The target is acylphosphatase from Aerococcus.

Target sequence: MKTYRLNVIGRVQGVGYRNSTTFIGEKMGLAGSARNLEDGSVEVIVQASEDQLNDFIRALKDQHTNPFARVDGVQLMETFESEKMTKFTAIY

Starting minibinder sequence: SPISSSEGIERFVKKLLEKVGEIPLKKGFSKELIDKFAKKVLDMLEKAKKKKGPGLKIDLDVKEEDLDNMSDDDLFAVLYKVMRQLHNN

Every structure and every effect on binding described here was predicted by computation, and none was measured.

## Mutant 1: F37S/R84L

F37S/R84L was predicted to be deleterious, and the starting design remained the reference. Ser37 kept Phe37's contacts with target Pro67 and Phe68 and hydrogen-bonded to the Pro67 backbone, but offered far less nonpolar surface. Leu84 traded arginine's salt bridge with target Glu26 for packing against target Lys27. The binder shifted, pulling its Phe29 and Leu33 off Phe68. Neither mutation could be blamed alone.

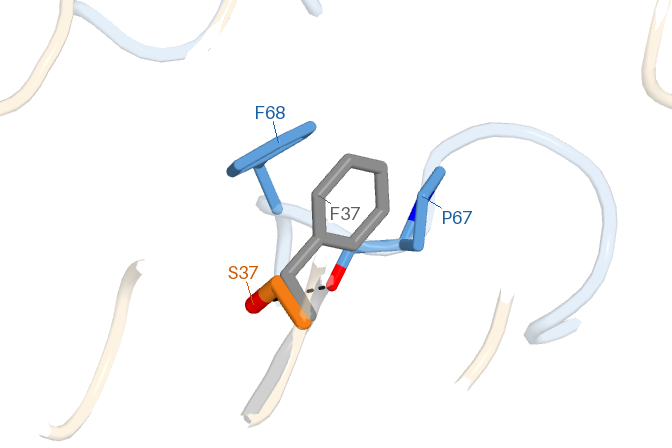
F37S beside target Pro67 and Phe68, with the old binder laid onto the new pose, the old side chain gray, the new one orange and target residues blue. Dashes in these pictures mark polar contacts in a single prediction; the discussion ignores those that don't recur across predictions.

## Mutant 2: H87Y

Predicted affinity rose with H87Y, which became the reference. Histidine and tyrosine both lay against target Phe23 and Lys27 from the binder's fourth helix. The larger, less polar ring probably covered the phenyl group and the lysine's hydrocarbon stem better.

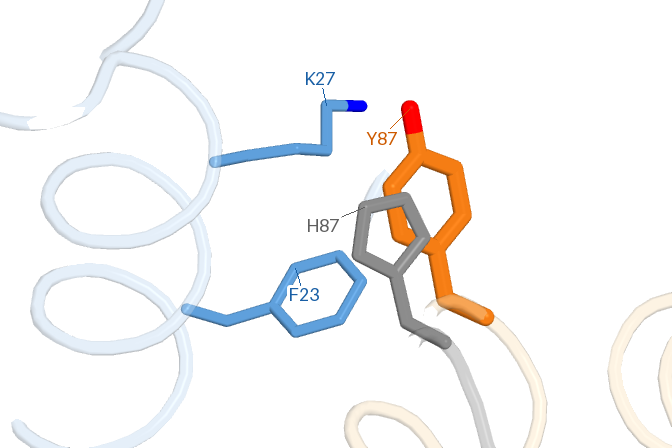
H87Y with target Phe23 and Lys27.

## Mutant 3: Y80K

Y80K was predicted to be strongly deleterious and was dropped. Binder Tyr80 had rested on target Asn19, Ser20, Phe23 and Thr65, hydrogen-bonding to the Thr65 backbone. With lysine, no reliable pose emerged. A flexible, charged chain presumably could not replace a ring that bridged a target helix and loop.

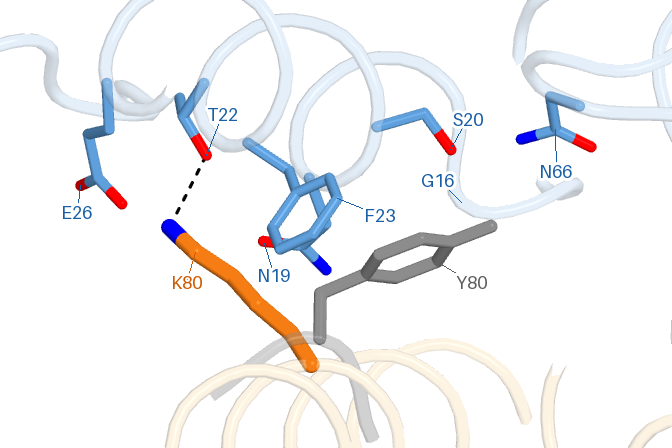
Y80K near target Asn19, Ser20 and Phe23.

## Mutant 4: F76S

With F76S, predicted affinity fell sharply, and the reference stood. Binder Phe76 had covered target Val15 and Gly16, and the serine mutant could not be placed with confidence. Glycine leaves its backbone open to a flat ring, and serine was probably too small and polar to cover it.

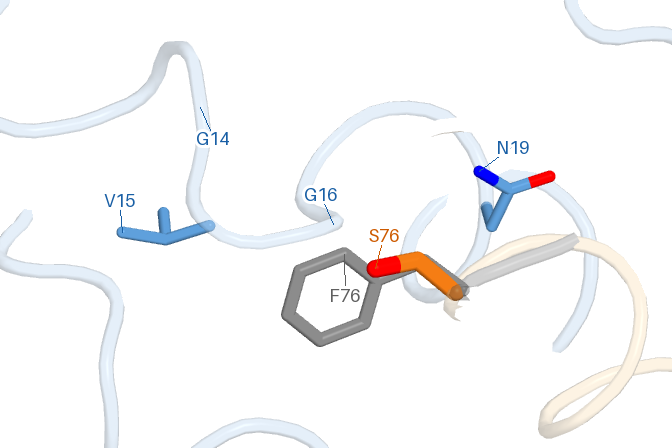
F76S near target Val15 and Gly16, laid onto the reference pose.

## Mutant 5: F76D

F76D was predicted to be highly deleterious and was discarded. The binding mode again became uncertain without the ring over target Val15 and Gly16. Target Arg18 lay nearby, but a negative charge did not compensate, suggesting that this site needed nonpolar bulk.

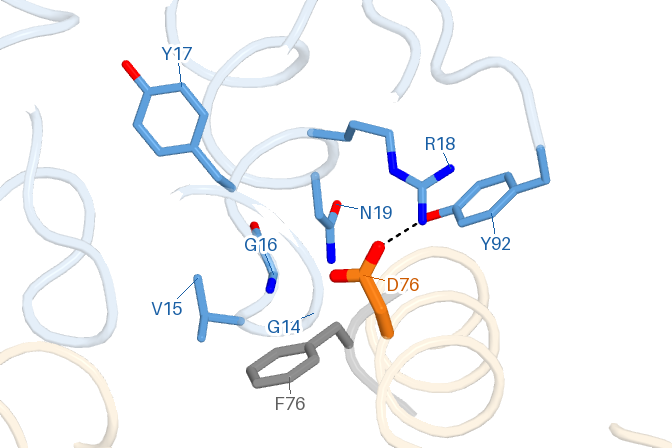
F76D near target Val15, Gly16 and Arg18.

## Mutant 6: F37A

Predicted affinity fell steeply with F37A, so it was not kept. Alanine still touched target Pro67 and Phe68, but the binder moved: its Phe29 left Phe68 for target Gly14 and Val15, and its Leu33 lost Pro67. This single mutation suggested that the bulk of Phe37 held the second helix in position on the target loop.

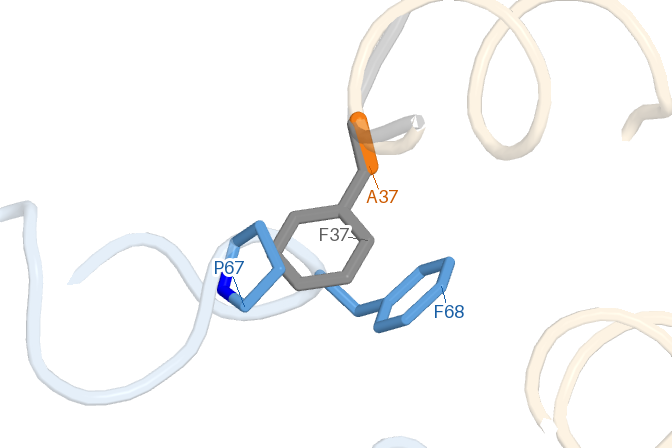
F37A with target Pro67 and Phe68, the old binder laid onto the new pose.

## Mutant 7: R84M

R84M was predicted to be beneficial and joined H87Y in the reference. Methionine kept arginine's packing against target Phe23 and Glu26 while giving up the salt bridge to Glu26. An exposed ion pair often contributes little, and a long, uncharged chain may have suited the neighboring phenyl ring better.

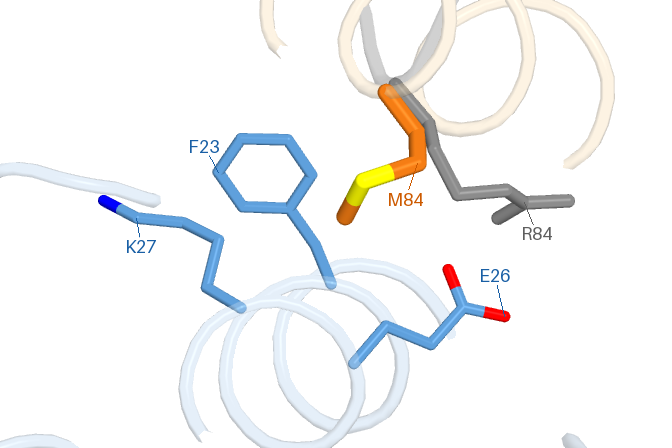
R84M with target Phe23, Glu26 and Lys27.

## Mutant 8: F29R

F29R lowered predicted affinity and was set aside. From a binder loop, Phe29 had reached target Arg11 and Phe68, whereas arginine found no lasting partner. Binder Pro24 also lost Phe68, although binder Val20 gained it. Lost aromatic packing was a likely cause, perhaps with repulsion from Arg11.

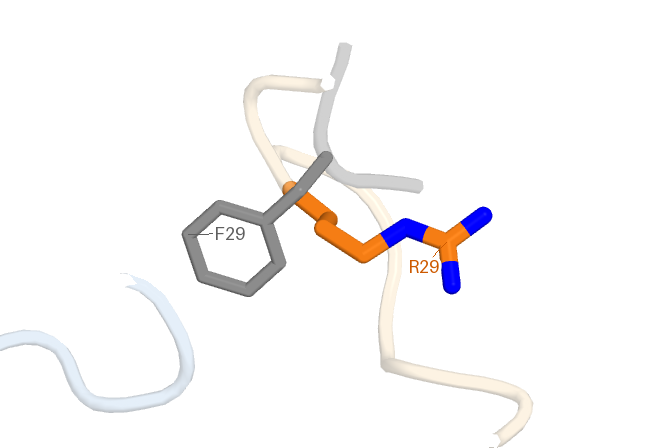
F29R, with the old binder laid onto the new pose and no target residue close enough to draw.

## Mutant 9: I58V

I58V was predicted to be neutral, leaving the reference unchanged. Neither side chain at this binder loop position consistently touched the target, which probably explained why removing a methyl group mattered so little.

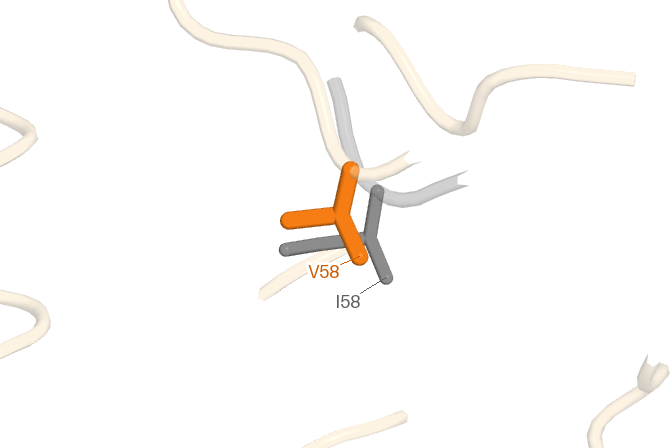
I58V, with no target residue close enough to draw.

## Mutant 10: I34A

A large fall in predicted affinity followed I34A, which was rejected. Alanine kept isoleucine's contact with target Phe68, but neighboring binder Leu33 lost its own. The larger, branched side chain probably filled out the nonpolar pocket around that ring, and may also have supported the binder's fold.

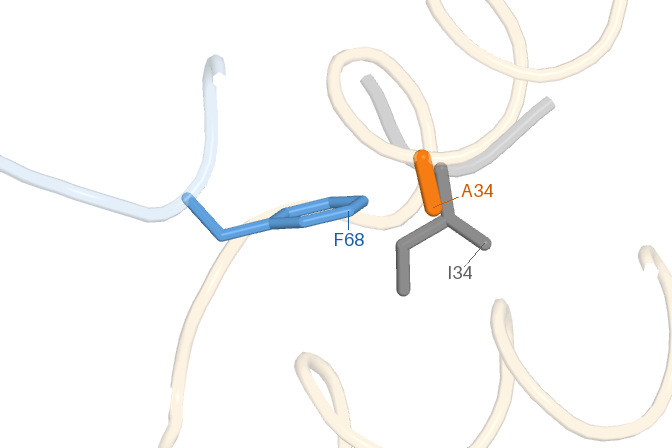
I34A with target Phe68.

## Mutant 11: F29D/K40R

The pair F29D/K40R was predicted to be strongly deleterious and went no further. Binder Phe29 had contacted target Arg11 and Phe68, and binder Lys40 had hydrogen-bonded to the backbone of target His64. The mutant had no dependable pose. Losing the ring was a plausible cause, given F29R, but K40R was never tested alone.

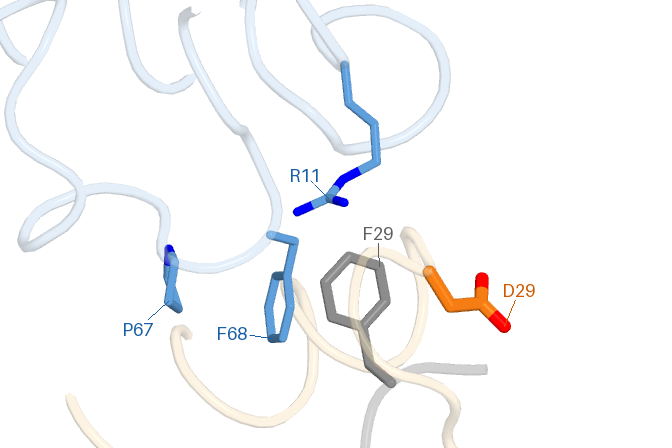
F29D near target Arg11, Pro67 and Phe68, laid onto the reference pose.

## Mutant 12: P24Q

Predicted affinity held about level with P24Q, and the reference kept proline. Glutamine touched target Phe68 from the first helix, as proline had, so the position did not seem to require proline's rigidity. Farther away, binder Tyr87 regained a contact with target Phe23 that came and went between models.

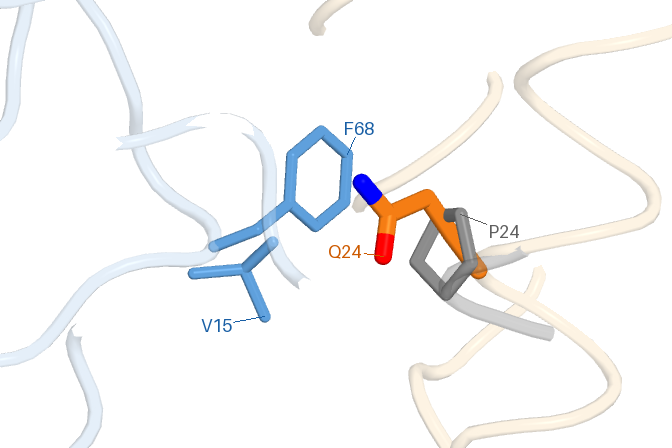
P24Q with target Val15 and Phe68.

## Mutant 13: F76Y/M84K

F76Y/M84K reduced predicted affinity and was not adopted. Tyr76 stayed on target Val15 and Gly16 but lacked phenylalanine's contact with Asn19. Lys84 kept methionine's packing on target Phe23 and Glu26, restored the Glu26 salt bridge and hydrogen-bonded to target Thr22, while binder Asn88 gained a hydrogen bond to Glu26. These polar gains may not have repaid the cost of shedding water, although the hydroxyl of Tyr76 could equally have been responsible.

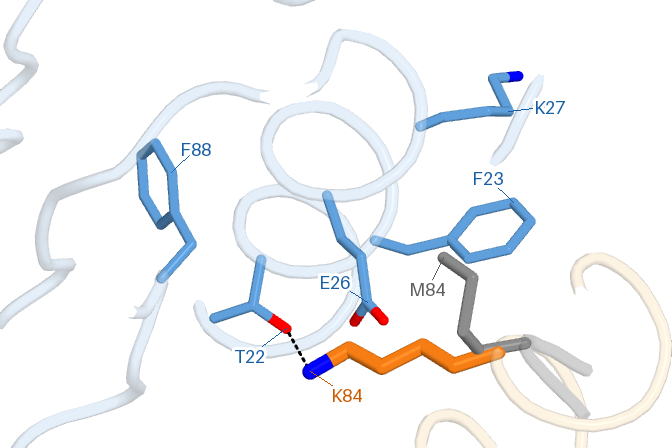
M84K with target Thr22, Phe23 and Glu26.

## Mutant 14: M83Q

M83Q was predicted to be very deleterious, so methionine stayed. Both side chains touched target Phe23, and the contacts alone did not explain the loss. Glutamine is similar in length, which suggested that a polar amide fitted poorly where a nonpolar thioether had been.

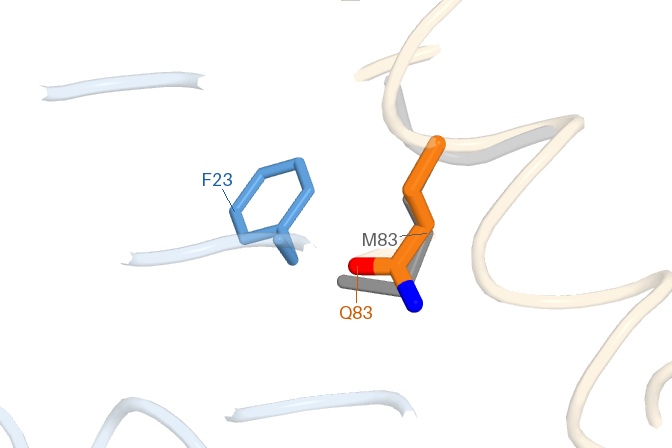
M83Q with target Phe23.

## Mutant 15: F37Y/M83L

Predicted affinity fell for F37Y/M83L, and the reference was retained. Tyr37 still met target Pro67 and Phe68, and Leu83 still met target Phe23, so the contacts gave no clear reason. Either the added hydroxyl or leucine's shorter, branched shape may have disturbed a close fit.

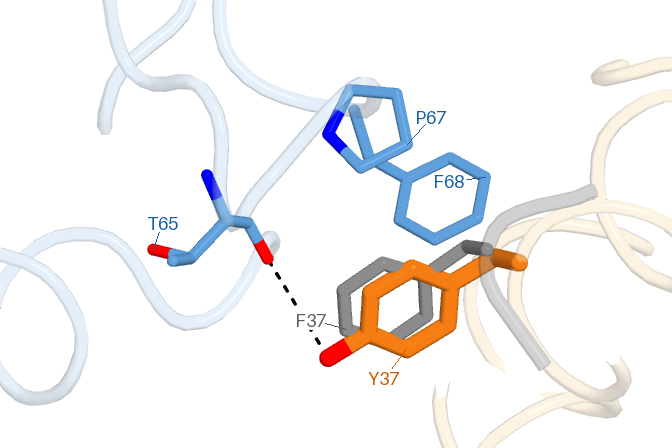
F37Y with target Thr65, Pro67 and Phe68.

## Mutant 16: P24F/K40M

P24F/K40M raised predicted affinity and became the reference. Phe24 kept proline's contact with target Phe68 and extended to target Val15. Met40 exchanged lysine's hydrogen bond to the target His64 backbone for packing on target Thr65, which binder Met83 now also touched. Broader nonpolar coverage was a likely explanation, but the gain could not be divided between the mutations.

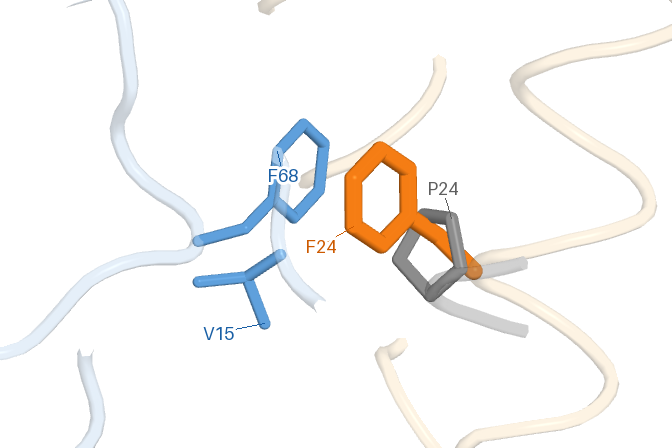
P24F with target Val15 and Phe68.

## Mutant 17: F76Y/Y80E

F76Y/Y80E was predicted to be severely deleterious and was abandoned. No trustworthy pose remained to show what became of binder Phe76's packing on target Val15 and Gly16, or of binder Tyr80's hold on target Asn19, Ser20, Phe23 and Thr65. Tyr76 had allowed a pose in mutant 13, whereas Y80K had not, making a charged replacement for Tyr80 the likelier cause.

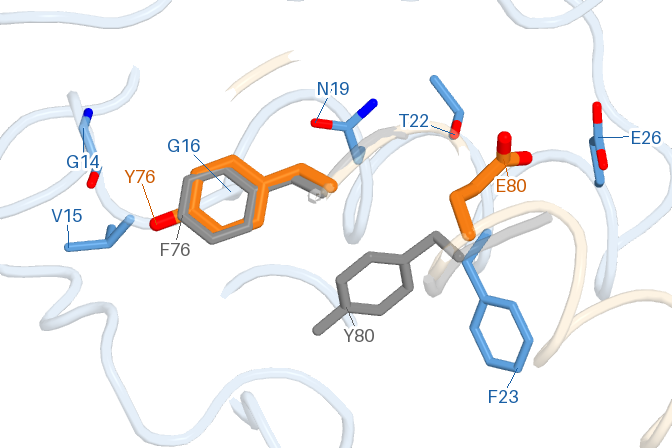
Y80E and F76Y near target Val15, Gly16, Asn19 and Phe23, laid onto the reference pose.

## Mutant 18: F37S/M84V

Predicted affinity dropped heavily with F37S/M84V, which was not carried forward. Binder Phe37 had lain on target Pro67 and Phe68, and binder Met84 on target Phe23, Glu26 and Lys27. With both shortened, the complex could not be modelled reliably. The loss at 37 agreed with F37A, and valine, which is poorly suited to helices, may have added to it.

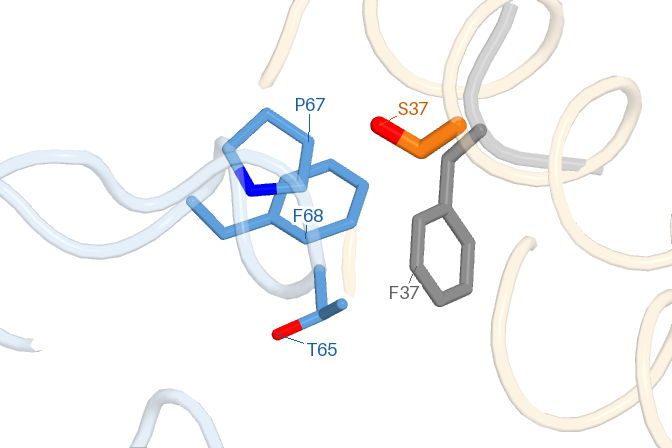
F37S near target Thr65, Pro67 and Phe68, laid onto the reference pose.

## The final design and the target's preferences

The best design was mutant 16, carrying P24F/K40M/R84M/H87Y. Its predicted affinity was far above that of the starting design, and its interface was modelled with confidence.

Final sequence: SPISSSEGIERFVKKLLEKVGEIFLKKGFSKELIDKFAKMVLDMLEKAKKKKGPGLKIDLDVKEEDLDNMSDDDLFAVLYKVMMQLYNN

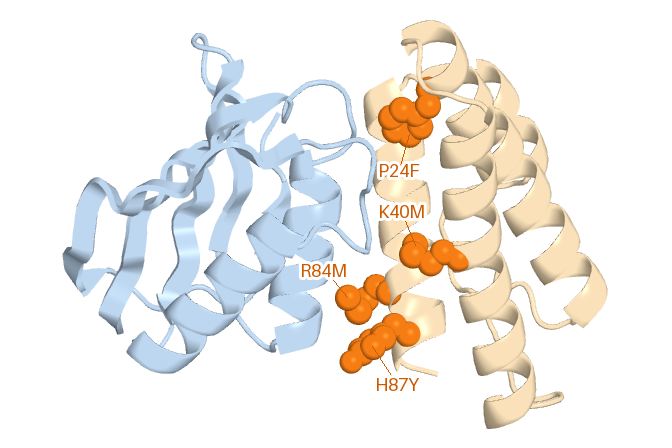
The final complex, with the target pale blue, the binder pale orange and the side chains that differ from the start as orange spheres.

The predictions favored large nonpolar side chains around target Pro67 and Phe68. Binder Phe29, Ile34 and Phe37 carried this patch alongside Leu33, and shrinking 34 or 37, or placing a charge at 29, was unfavorable. Position 24 tolerated glutamine, while phenylalanine there was favored together with methionine at 40, against target Thr65.

On the binder's fourth helix, the predictions favored Phe76 over target Val15 and Gly16, and Tyr80 between the target's Asn19–Phe23 stretch and Thr65. Small polar replacements at 76 and charged ones at 80 left no credible pose. Around target Phe23, the preferred set was Met83, Met84 and Tyr87, and a polar amide at 83 was costly. Binder Asp73 kept its salt bridge to target Arg18, but was never varied.

Overall, the predictions favored intact aromatic anchors and wider nonpolar packing at the edges. They argued against giving up that packing for hydrogen bonds or for a salt bridge to target Glu26.